The target, a DUF6968 domain-containing protein from Corynebacterium, has this sequence: MDNTIQPLVSRTLHREDGSSVTVEIAAPVNRGEDFWETRWRITGLSDGDVEFASGGVDSMQSLLAALAMSGDRVAEDSSLSFLEGPGTGLLHSGKREDGFYTAVLRMPT

The starting binder is an antibody Fv: VH: EVQLVESGGGLVQPGGSLRLSCAASGFTGDFYFMHWVRQAPGKGLEWVARILASFGKTNYADSVKGRFTISADTSKNTAYLQMNSLRAEDTAVYYCARQDFNSEAPGLEYWGQGTLVTVSS VL: DIQMTQSPSSLSASVGDRVTITCRASQDIDDELAWYQQKPGKAPKLLIYSADDLQSGVPSRFSGSGSGTDFTLTISSLQPEDFATYYCQQHLKSPQTFGQGTKVEIK

The two are predicted to dock like this:
Amino acid sequence: MDNTIQPLVSRTLHREDGSSVTVEIAAPVNRGEDFWETRWRITGLSDGDVEFASGGVDSMQSLLAALAMSGDRVAEDSSLSFLEGPGTGLLHSGKREDGFYTAVLRMPT
Amino acid sequence: EVQLVESGGGLVQPGGSLRLSCAASGFTGDFYFMHWVRQAPGKGLEWVARILASFGKTNYADSVKGRFTISADTSKNTAYLQMNSLRAEDTAVYYCARQDFNSEAPGLEYWGQGTLVTVSS
Amino acid sequence: DIQMTQSPSSLSASVGDRVTITCRASQDIDDELAWYQQKPGKAPKLLIYSADDLQSGVPSRFSGSGSGTDFTLTISSLQPEDFATYYCQQHLKSPQTFGQGTKVEIK
């Protein structure tokens, strides 16, 4: 039932005290006609672990949703960083217009 | 709290037209399927149509293709079923039902109360 | 189109009975099956999705099983509020067809 996530990708984030938070994203799975889910899990959050399934009409959309939602979740904890850099380096949701949102990712050039 | 409320049902002659509305309240987001499911008096459930809100992709049952059109206006949180060339066999209670993508359930989780359409001379 | 056939069409049972309803698909639908409960004058209520996953808030006496073409809904100990009509629905592809229903009545 729970804890069956086989991660496709993951990221470990750290706090100044050396504790860590891990984000794991599974491969998208079809659950029916035009209904895909990408499960994700965050472990090590101070208020407990999180599991969720982000949906989409195809595998790409469900994966993008999972990346945005998990990234938004870890961004709530401003003490987390990736490689001692600014923020988590994960996708997060930004501007919202007309029932859509823009998601952003800051990448080194 | 979430709610779906159908309206627009009534009595109509064969060959006539009617437009049903499904007003949603309490939901967040514009990414969902809205379905219409009907039930003739004393009979079982029959899936009619669905629409992917915001994107506009639709699917229809063969029994209604070319006669019924499903649509959605996300700015009004409302879906519609335009029913043309109505027949006696279209007589039913029409339910709207919503399928959200950020739910673990791929089934029809939320339902309205239904609105009755009677097609009779 | 995928046809969904339920059996029995109706049954009579007493409170406390174990009730089993079957649903057969005309082709392989993997686990893409939902079960609904409907009481007279009310909209259907989702009980089970993906063949065996219990919807939030549904009592644990309800369970689902099966895959491929043969599925069952089981009520382990029937309660007074469980007298209703039950429908299966496949959610693999449109048209997302329902079974014809199984009416569970008081004996």

The site centers on the target's Arg31 to Phe35, where acidic Glu33 and Asp34 occupy a loop. Around it lie Glu37, a strand from Phe52 to Gly56, loop residue Val57, helical Gln61 and Met69, and Asp98 to Phe100. Antibody residues are numbered sequentially within each chain and labeled heavy-chain or light-chain; unlabeled residues belong to the target. All structures and binding effects here are computed, not measured. Each variant is built on, and compared with, the best design so far, the incumbent.

With heavy-chain F33V+R50T introduced, predicted affinity falls sharply. In the starting design, heavy-chain Phe33 rests against Asp34, while heavy-chain Arg50 forms salt bridges with Glu33 and Asp34 and hydrogen-bonds to the Glu33 backbone. The variant has no reliable pose, plausibly because smaller, neutral side chains cannot hold this acidic loop.

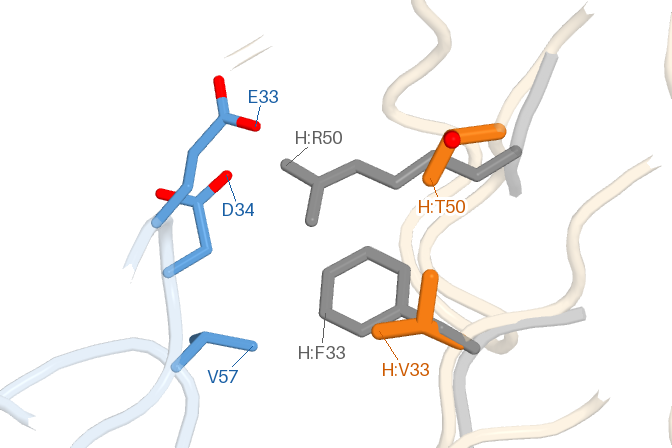
Heavy-chain F33V+R50T is laid onto the earlier pose near Glu33, Asp34 and Val57, with old side chains gray, new ones orange and target residues blue. In every panel, a dashed line is a polar contact in that particular model; a bond that most other predictions lack is treated as absent in the text.

Given heavy-chain F31Q + light-chain E32H, the variant is expected to fall short of the incumbent. Glutamine largely gives up the packing of heavy-chain Phe31 on Gly56, Val57 and Gln61. The histidine hydrogen-bonds to the backbone of Arg31 instead of Gly32. Heavy-chain Asp30 gains a salt bridge to Arg96, but hydrogen bonds to the Glu33 backbone are lost, so either mutation could be responsible.

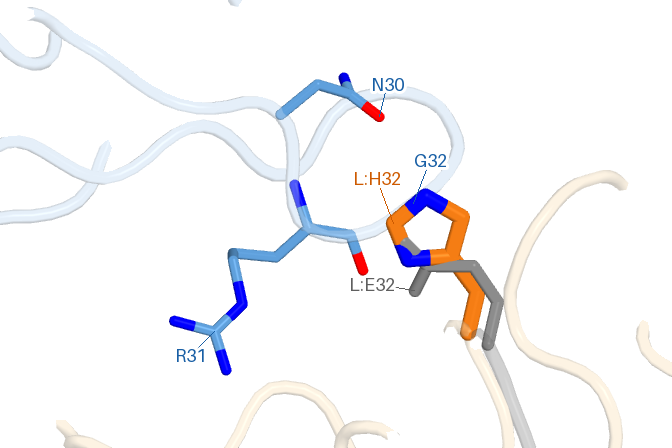
Light-chain E32H is shown beside Asn30, Arg31 and Gly32.

Next comes heavy-chain K57R + light-chain Q96K, and the result is a far looser binder by prediction. Heavy-chain Lys57 pairs with Asp34, and light-chain Gln96 hydrogen-bonds to Glu33. Positive residues might seem suited to these partners, yet no dependable pose emerges, so matching charge is apparently not enough.

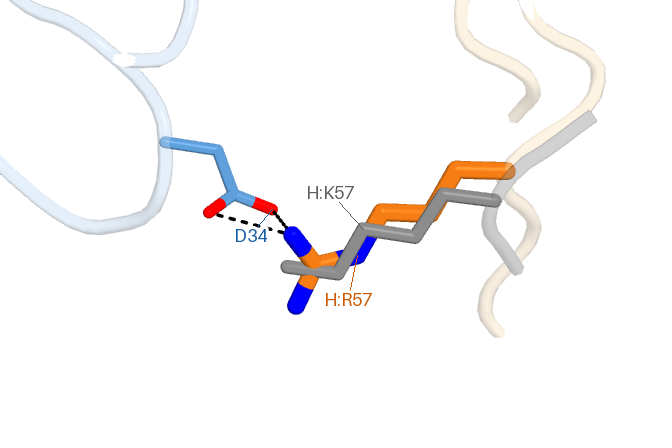
Heavy-chain K57R is shown with Asp34.

The model suggests that heavy-chain D100N+F101V+P106E greatly loosens binding. Heavy-chain Asp100 only grazes Phe35, but heavy-chain Pro106 packs against it, and heavy-chain Phe101 spans Phe35 and Gly55 to Val57. Shrinking that ring and placing a charge beside Phe35 probably undermines a nonpolar patch, although the variant's pose is too uncertain to confirm this.

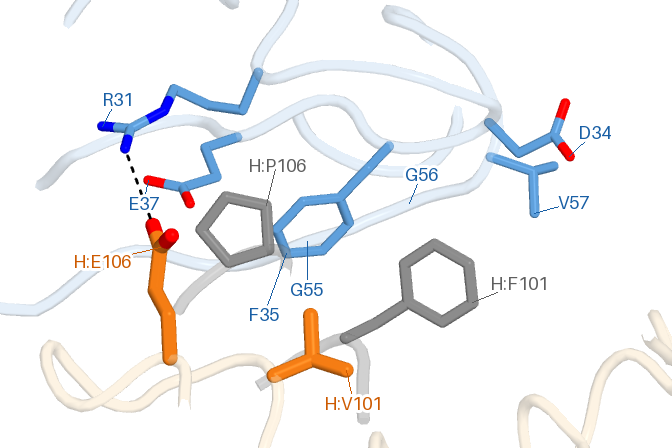
Heavy-chain F101V+P106E is shown near Arg31, Phe35, Glu37 and Gly55 to Val57.

With light-chain E32L+S94T, predicted affinity rises, and this variant becomes the incumbent. The leucine still packs on Arg31, though the hydrogen bond to Gly32 goes, and light-chain Asp31 now pairs with that arginine. Threonine keeps the serine's hydrogen bonds to Glu33 and adds packing, presumably through its extra methyl group. The pair prevails even though heavy-chain Arg50 loses its salt bridge to Glu33.

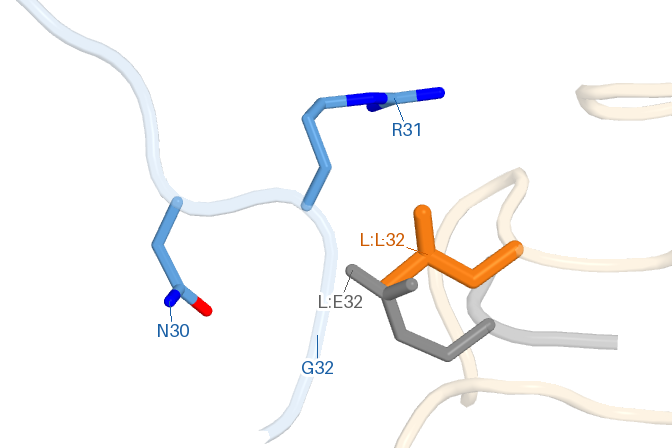
Light-chain E32L is shown beside Asn30, Arg31 and Gly32.

Heavy-chain D30T + light-chain L32E is expected to bind less well than the incumbent. The threonine keeps the packing on Gly99 and adds a hydrogen bond to its backbone, while the restored glutamate forms a salt bridge with Arg31. These apparent gains do not explain the result. One possibility is that the new ion pair does not repay the cost of stripping water from its charges.

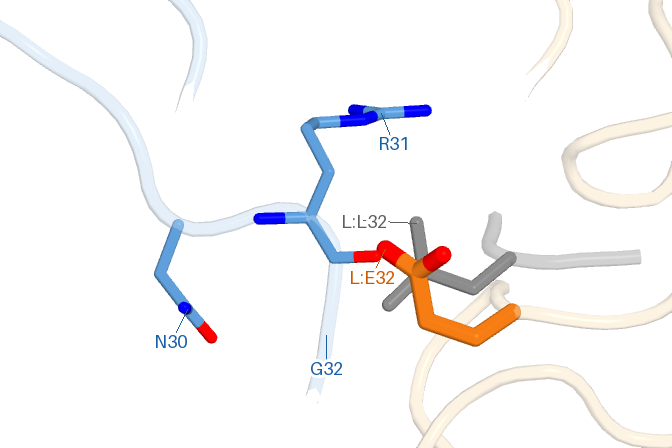
Light-chain L32E is shown beside Asn30, Arg31 and Gly32.

Heavy-chain Q99L+F101Y gives a binder predicted to be about as tight as the incumbent, which stays. The leucine loses the glutamine's marginal contact with Phe35. Tyrosine preserves the phenylalanine's packing and adds a hydrogen bond to the Asp34 backbone, while heavy-chain Asn102 loses one to Gly55. The changes may simply cancel.

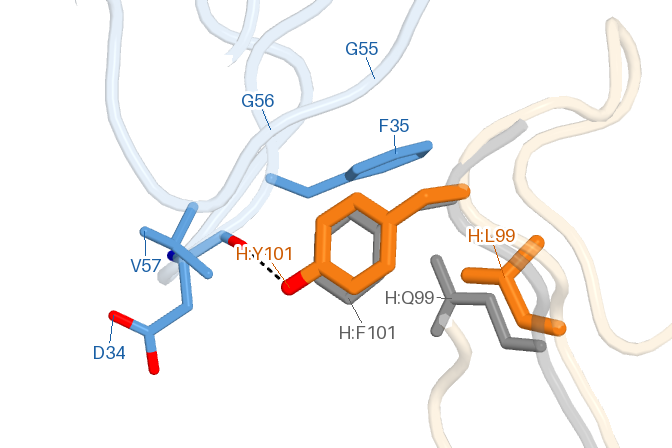
Heavy-chain Q99L+F101Y is shown with Asp34, Phe35 and Gly55 to Val57.

In the model, heavy-chain F33H+K57Y weakens binding severely. Both original residues contact Asp34, the phenylalanine by packing and the lysine by packing and a salt bridge. No trustworthy pose remains. Tyrosine cannot supply the positive charge and histidine is a smaller, more polar ring, so the grip on Asp34 probably suffers.

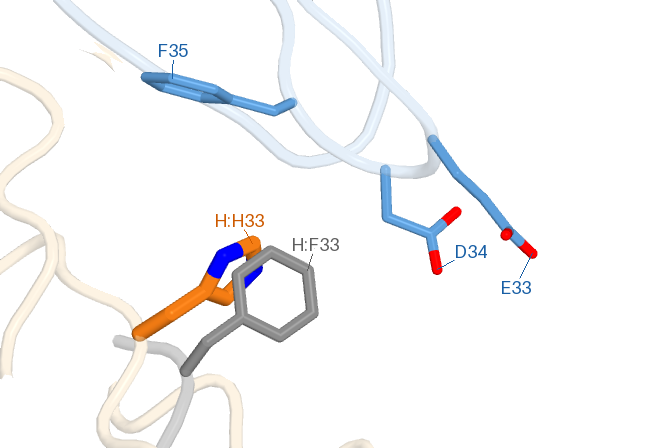
Heavy-chain F33H is shown with Glu33, Asp34 and Phe35.

With heavy-chain F31L+P106L, computed affinity increases, and both mutations are carried forward. Heavy-chain Leu31 only brushes the surface around Val57 where phenylalanine packed. Heavy-chain Leu106, however, extends the proline's contact with Phe35 to Arg31 and Glu37. That broader packing is the likelier source of the gain, though neither mutation is tested alone.

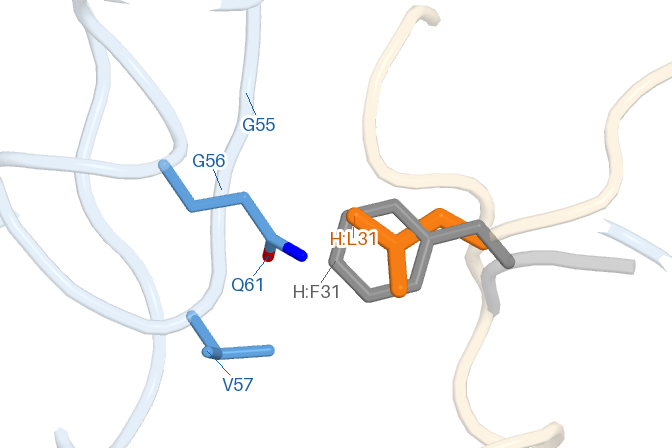
Heavy-chain F31L is shown near Gly55 to Val57 and Gln61.

Given heavy-chain F55Q+E104F, the variant is expected to trail the incumbent. Heavy-chain Phe104 finds new packing on Arg39 and Glu51 to Ala53, where glutamate hardly reached Phe52. But glutamine abandons the contact of heavy-chain Phe55 with Phe100, and heavy-chain Leu106 loses Glu37. The new surface seems not to compensate for these losses.

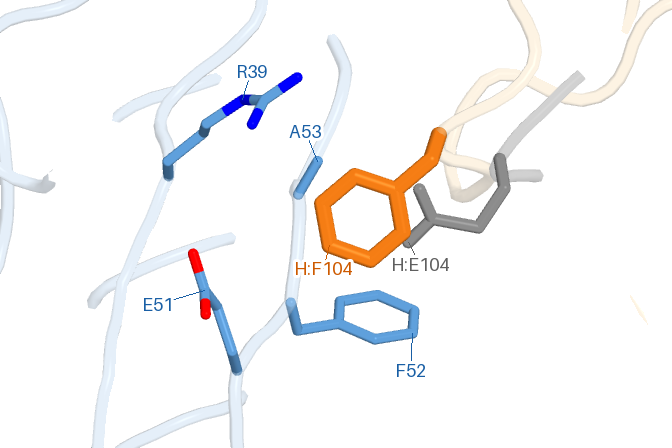
Heavy-chain E104F is shown with Arg39, Glu51, Phe52 and Ala53.

Heavy-chain F55P+F101W + light-chain L32F yields a much looser predicted binder. Proline removes the ring that meets Phe100 and constrains the backbone, while the other mutations add bulk where the incumbent already packs on Phe35, Gly55 to Val57, and Arg31. Crowding is plausible, but without a credible pose the cause stays open.

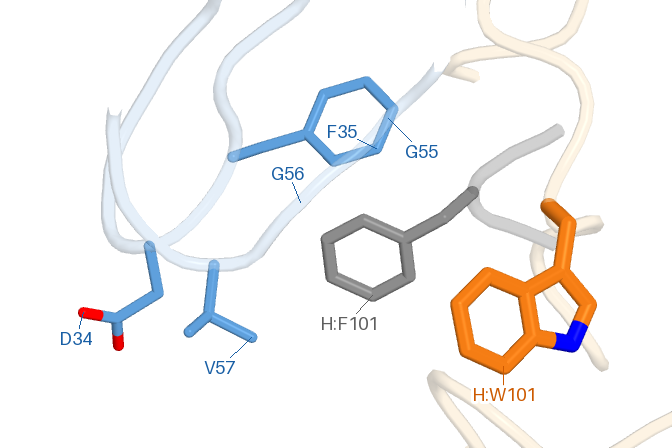
Heavy-chain F101W is laid onto the earlier pose near Asp34, Phe35 and Gly55 to Val57.

The modeled complex indicates that heavy-chain L52R+L106F greatly weakens binding. The arginine still packs on Val57, and the phenylalanine on Arg31, Phe35 and Glu37, so the contacts offer no explanation. A charge against nonpolar Val57 may be costly, or the rigid ring may fit less well than leucine.

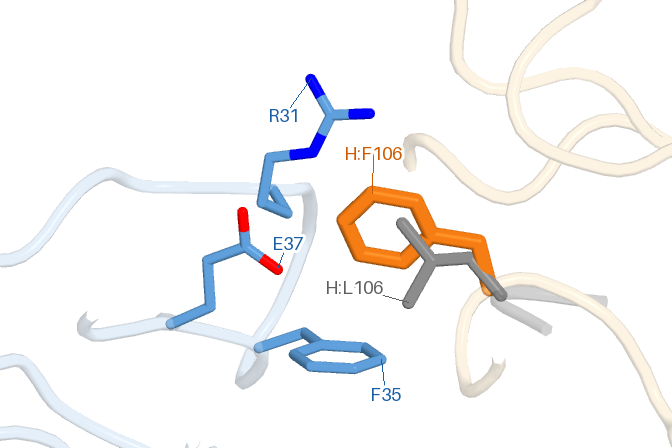
Heavy-chain L106F is shown with Arg31, Phe35 and Glu37.

With heavy-chain L52I+F55Y + light-chain L92I, predicted affinity rises, making this the incumbent. Heavy-chain Ile52 keeps Val57 and also reaches Asp34. Heavy-chain Tyr55 retains Phe100, adds packing on Val57 and Gln61, and hydrogen-bonds to Gln61, a bond phenylalanine's side chain cannot make. Light-chain Ile92 preserves the backbone hydrogen bond with Glu33, and heavy-chain Lys57 gains a salt bridge to that residue. These conservative changes appear to extend the interface while keeping its anchors.

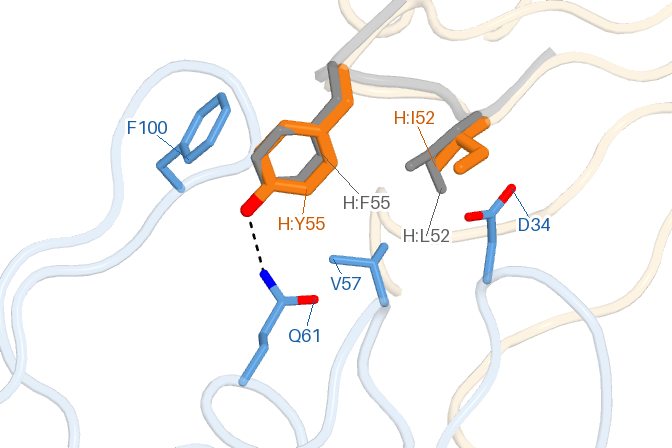
Heavy-chain L52I+F55Y is shown with Asp34, Val57, Gln61 and Phe100.

Heavy-chain A53P+S54N+S103P is expected to roughly equal the incumbent and is not kept. Heavy-chain position 53 makes no lasting contact with either residue, and the asparagine meets Phe100 more lightly than serine did. Heavy-chain Pro103 packs on Phe35, Glu37 and Ala53 to Gly55, where serine had no stable contact. Possibly offsetting this, heavy-chain Phe101 loses its backbone hydrogen bond to Gly55, and other packing on Phe35 and Phe52 disappears.

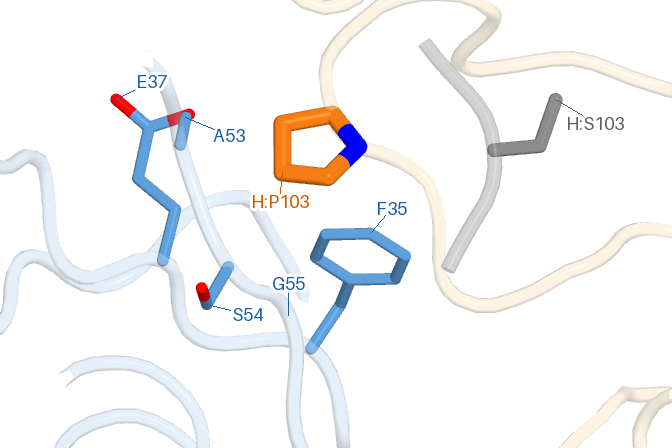
Heavy-chain S103P is shown with Phe35, Glu37 and Ala53 to Gly55, the old binder laid onto the new pose.

Heavy-chain S54N+S103P also gives a binder about as tight as the incumbent in the prediction, so omitting A53P makes little difference. The asparagine packs on Phe100 as serine did. The proline again covers the strands, while its neighbors lose hydrogen bonds to Gly55 and packing on Phe52, suggesting an even trade.

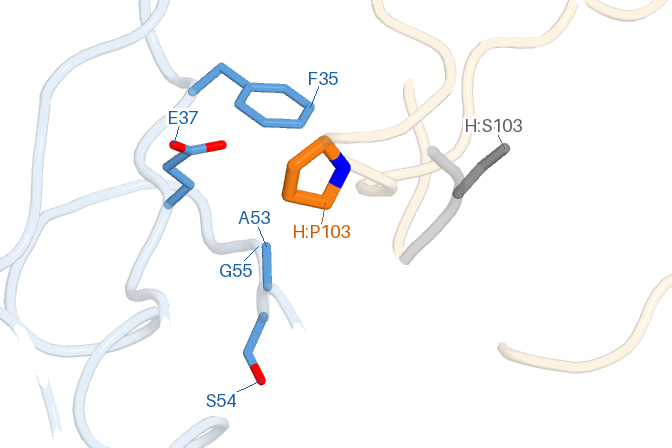
Heavy-chain S103P is shown against Phe35, Glu37 and Ala53 to Gly55, with the old binder overlaid on the new pose.

The model suggests that heavy-chain D30H+S54N leaves binding essentially unchanged. Histidine exchanges the aspartate's contacts with Gly99 for a hydrogen bond to Arg96. Asparagine leaves Phe100 and hydrogen-bonds to the Gly99 backbone instead. This edge of the site seems to accept different polar arrangements.

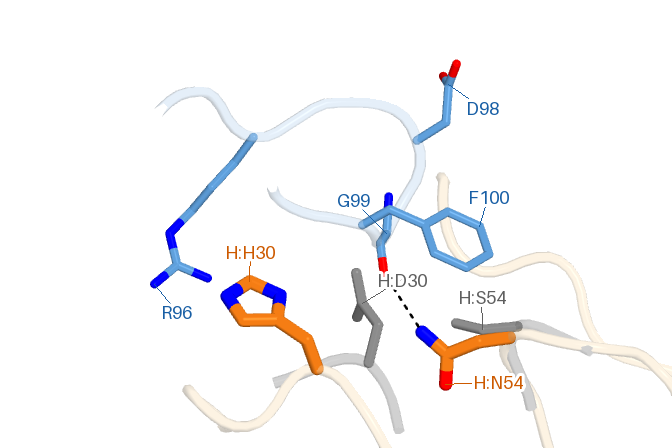
Heavy-chain D30H+S54N is shown with Arg96, Asp98, Gly99 and Phe100.

With heavy-chain S103P+A105G, computed affinity holds about steady. Neither original residue has a consistent target contact, and their replacements only skim it, proline at Glu37 and Ala53 and glycine at Phe35. Heavy-chain Asn102 again loses Phe52 and Gly55, apparently at little net cost.

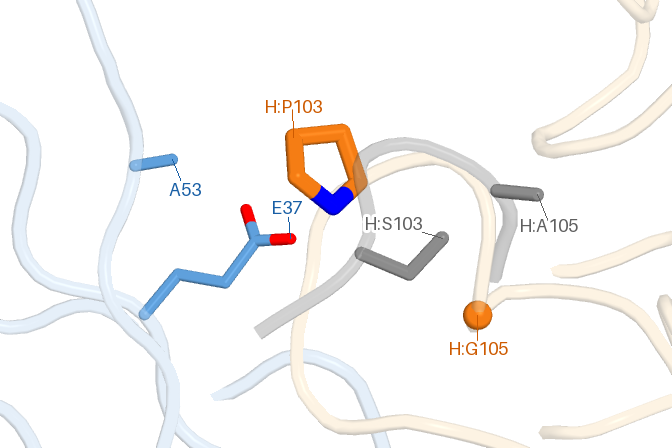
Heavy-chain S103P+A105G is shown near Glu37 and Ala53, the old binder laid onto the new pose.

Given heavy-chain S54N + light-chain D30S, the variant is expected to match the incumbent, which is retained. Light-chain position 30 stays clear of the target, and the asparagine loses the serine's packing on Phe100, suggesting that this contact contributes little.

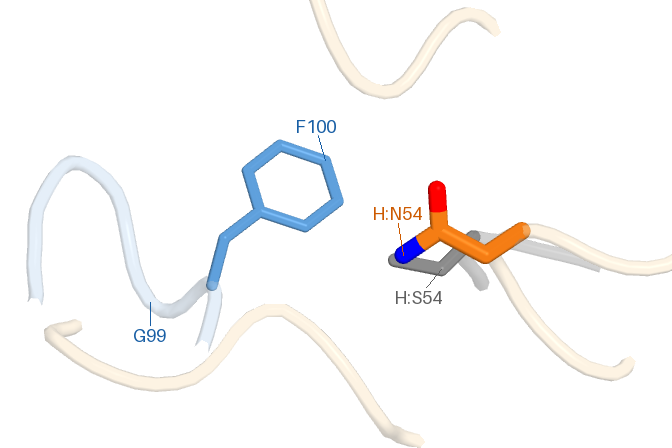
Heavy-chain S54N is shown near Gly99 and Phe100.

The best design overall carries heavy-chain F31L+L52I+F55Y+P106L and light-chain E32L+L92I+S94T. Its interface is modeled with confidence, and it is predicted to bind far better than the starting antibody.

Its sequence is: VH: EVQLVESGGGLVQPGGSLRLSCAASGFTGDLYFMHWVRQAPGKGLEWVARIIASYGKTNYADSVKGRFTISADTSKNTAYLQMNSLRAEDTAVYYCARQDFNSEALGLEYWGQGTLVTVSS VL: DIQMTQSPSSLSASVGDRVTITCRASQDIDDLLAWYQQKPGKAPKLLIYSADDLQSGVPSRFSGSGSGTDFTLTISSLQPEDFATYYCQQHIKTPQTFGQGTKVEIK

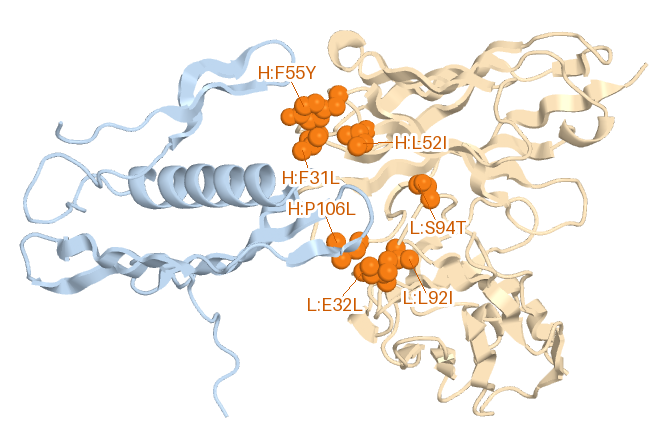
The final complex is shown with the target pale blue, the binder pale orange and the side chains that differ from the start as orange spheres.

For this target, the predictions favor enclosing Glu33 and Asp34 with positive heavy-chain Arg50 and Lys57, aromatic heavy-chain Phe33, and hydrogen bonds from light-chain Thr94 and the backbone of light-chain Ile92. Around Arg31 and Phe35, they favor leucines at light-chain 32 and heavy-chain 106, with light-chain Asp31 supplying the countercharge. Heavy-chain 101 suits phenylalanine or tyrosine lying across Phe35 and Gly55 to Val57. Heavy-chain 52 suits an aliphatic residue against Val57, and heavy-chain 55 a tyrosine linking Phe100 to Gln61. Heavy-chain 53, 54, 103 and 105 tolerate the changes tried without clear benefit.

Because mutations come in groups, individual preferences remain inferences. The predictions argue against removing the positive charges at the acidic loop, losing the ring at heavy-chain 55 or 101, and putting charged or bulkier residues at heavy-chain 52 and 106 or light-chain 32.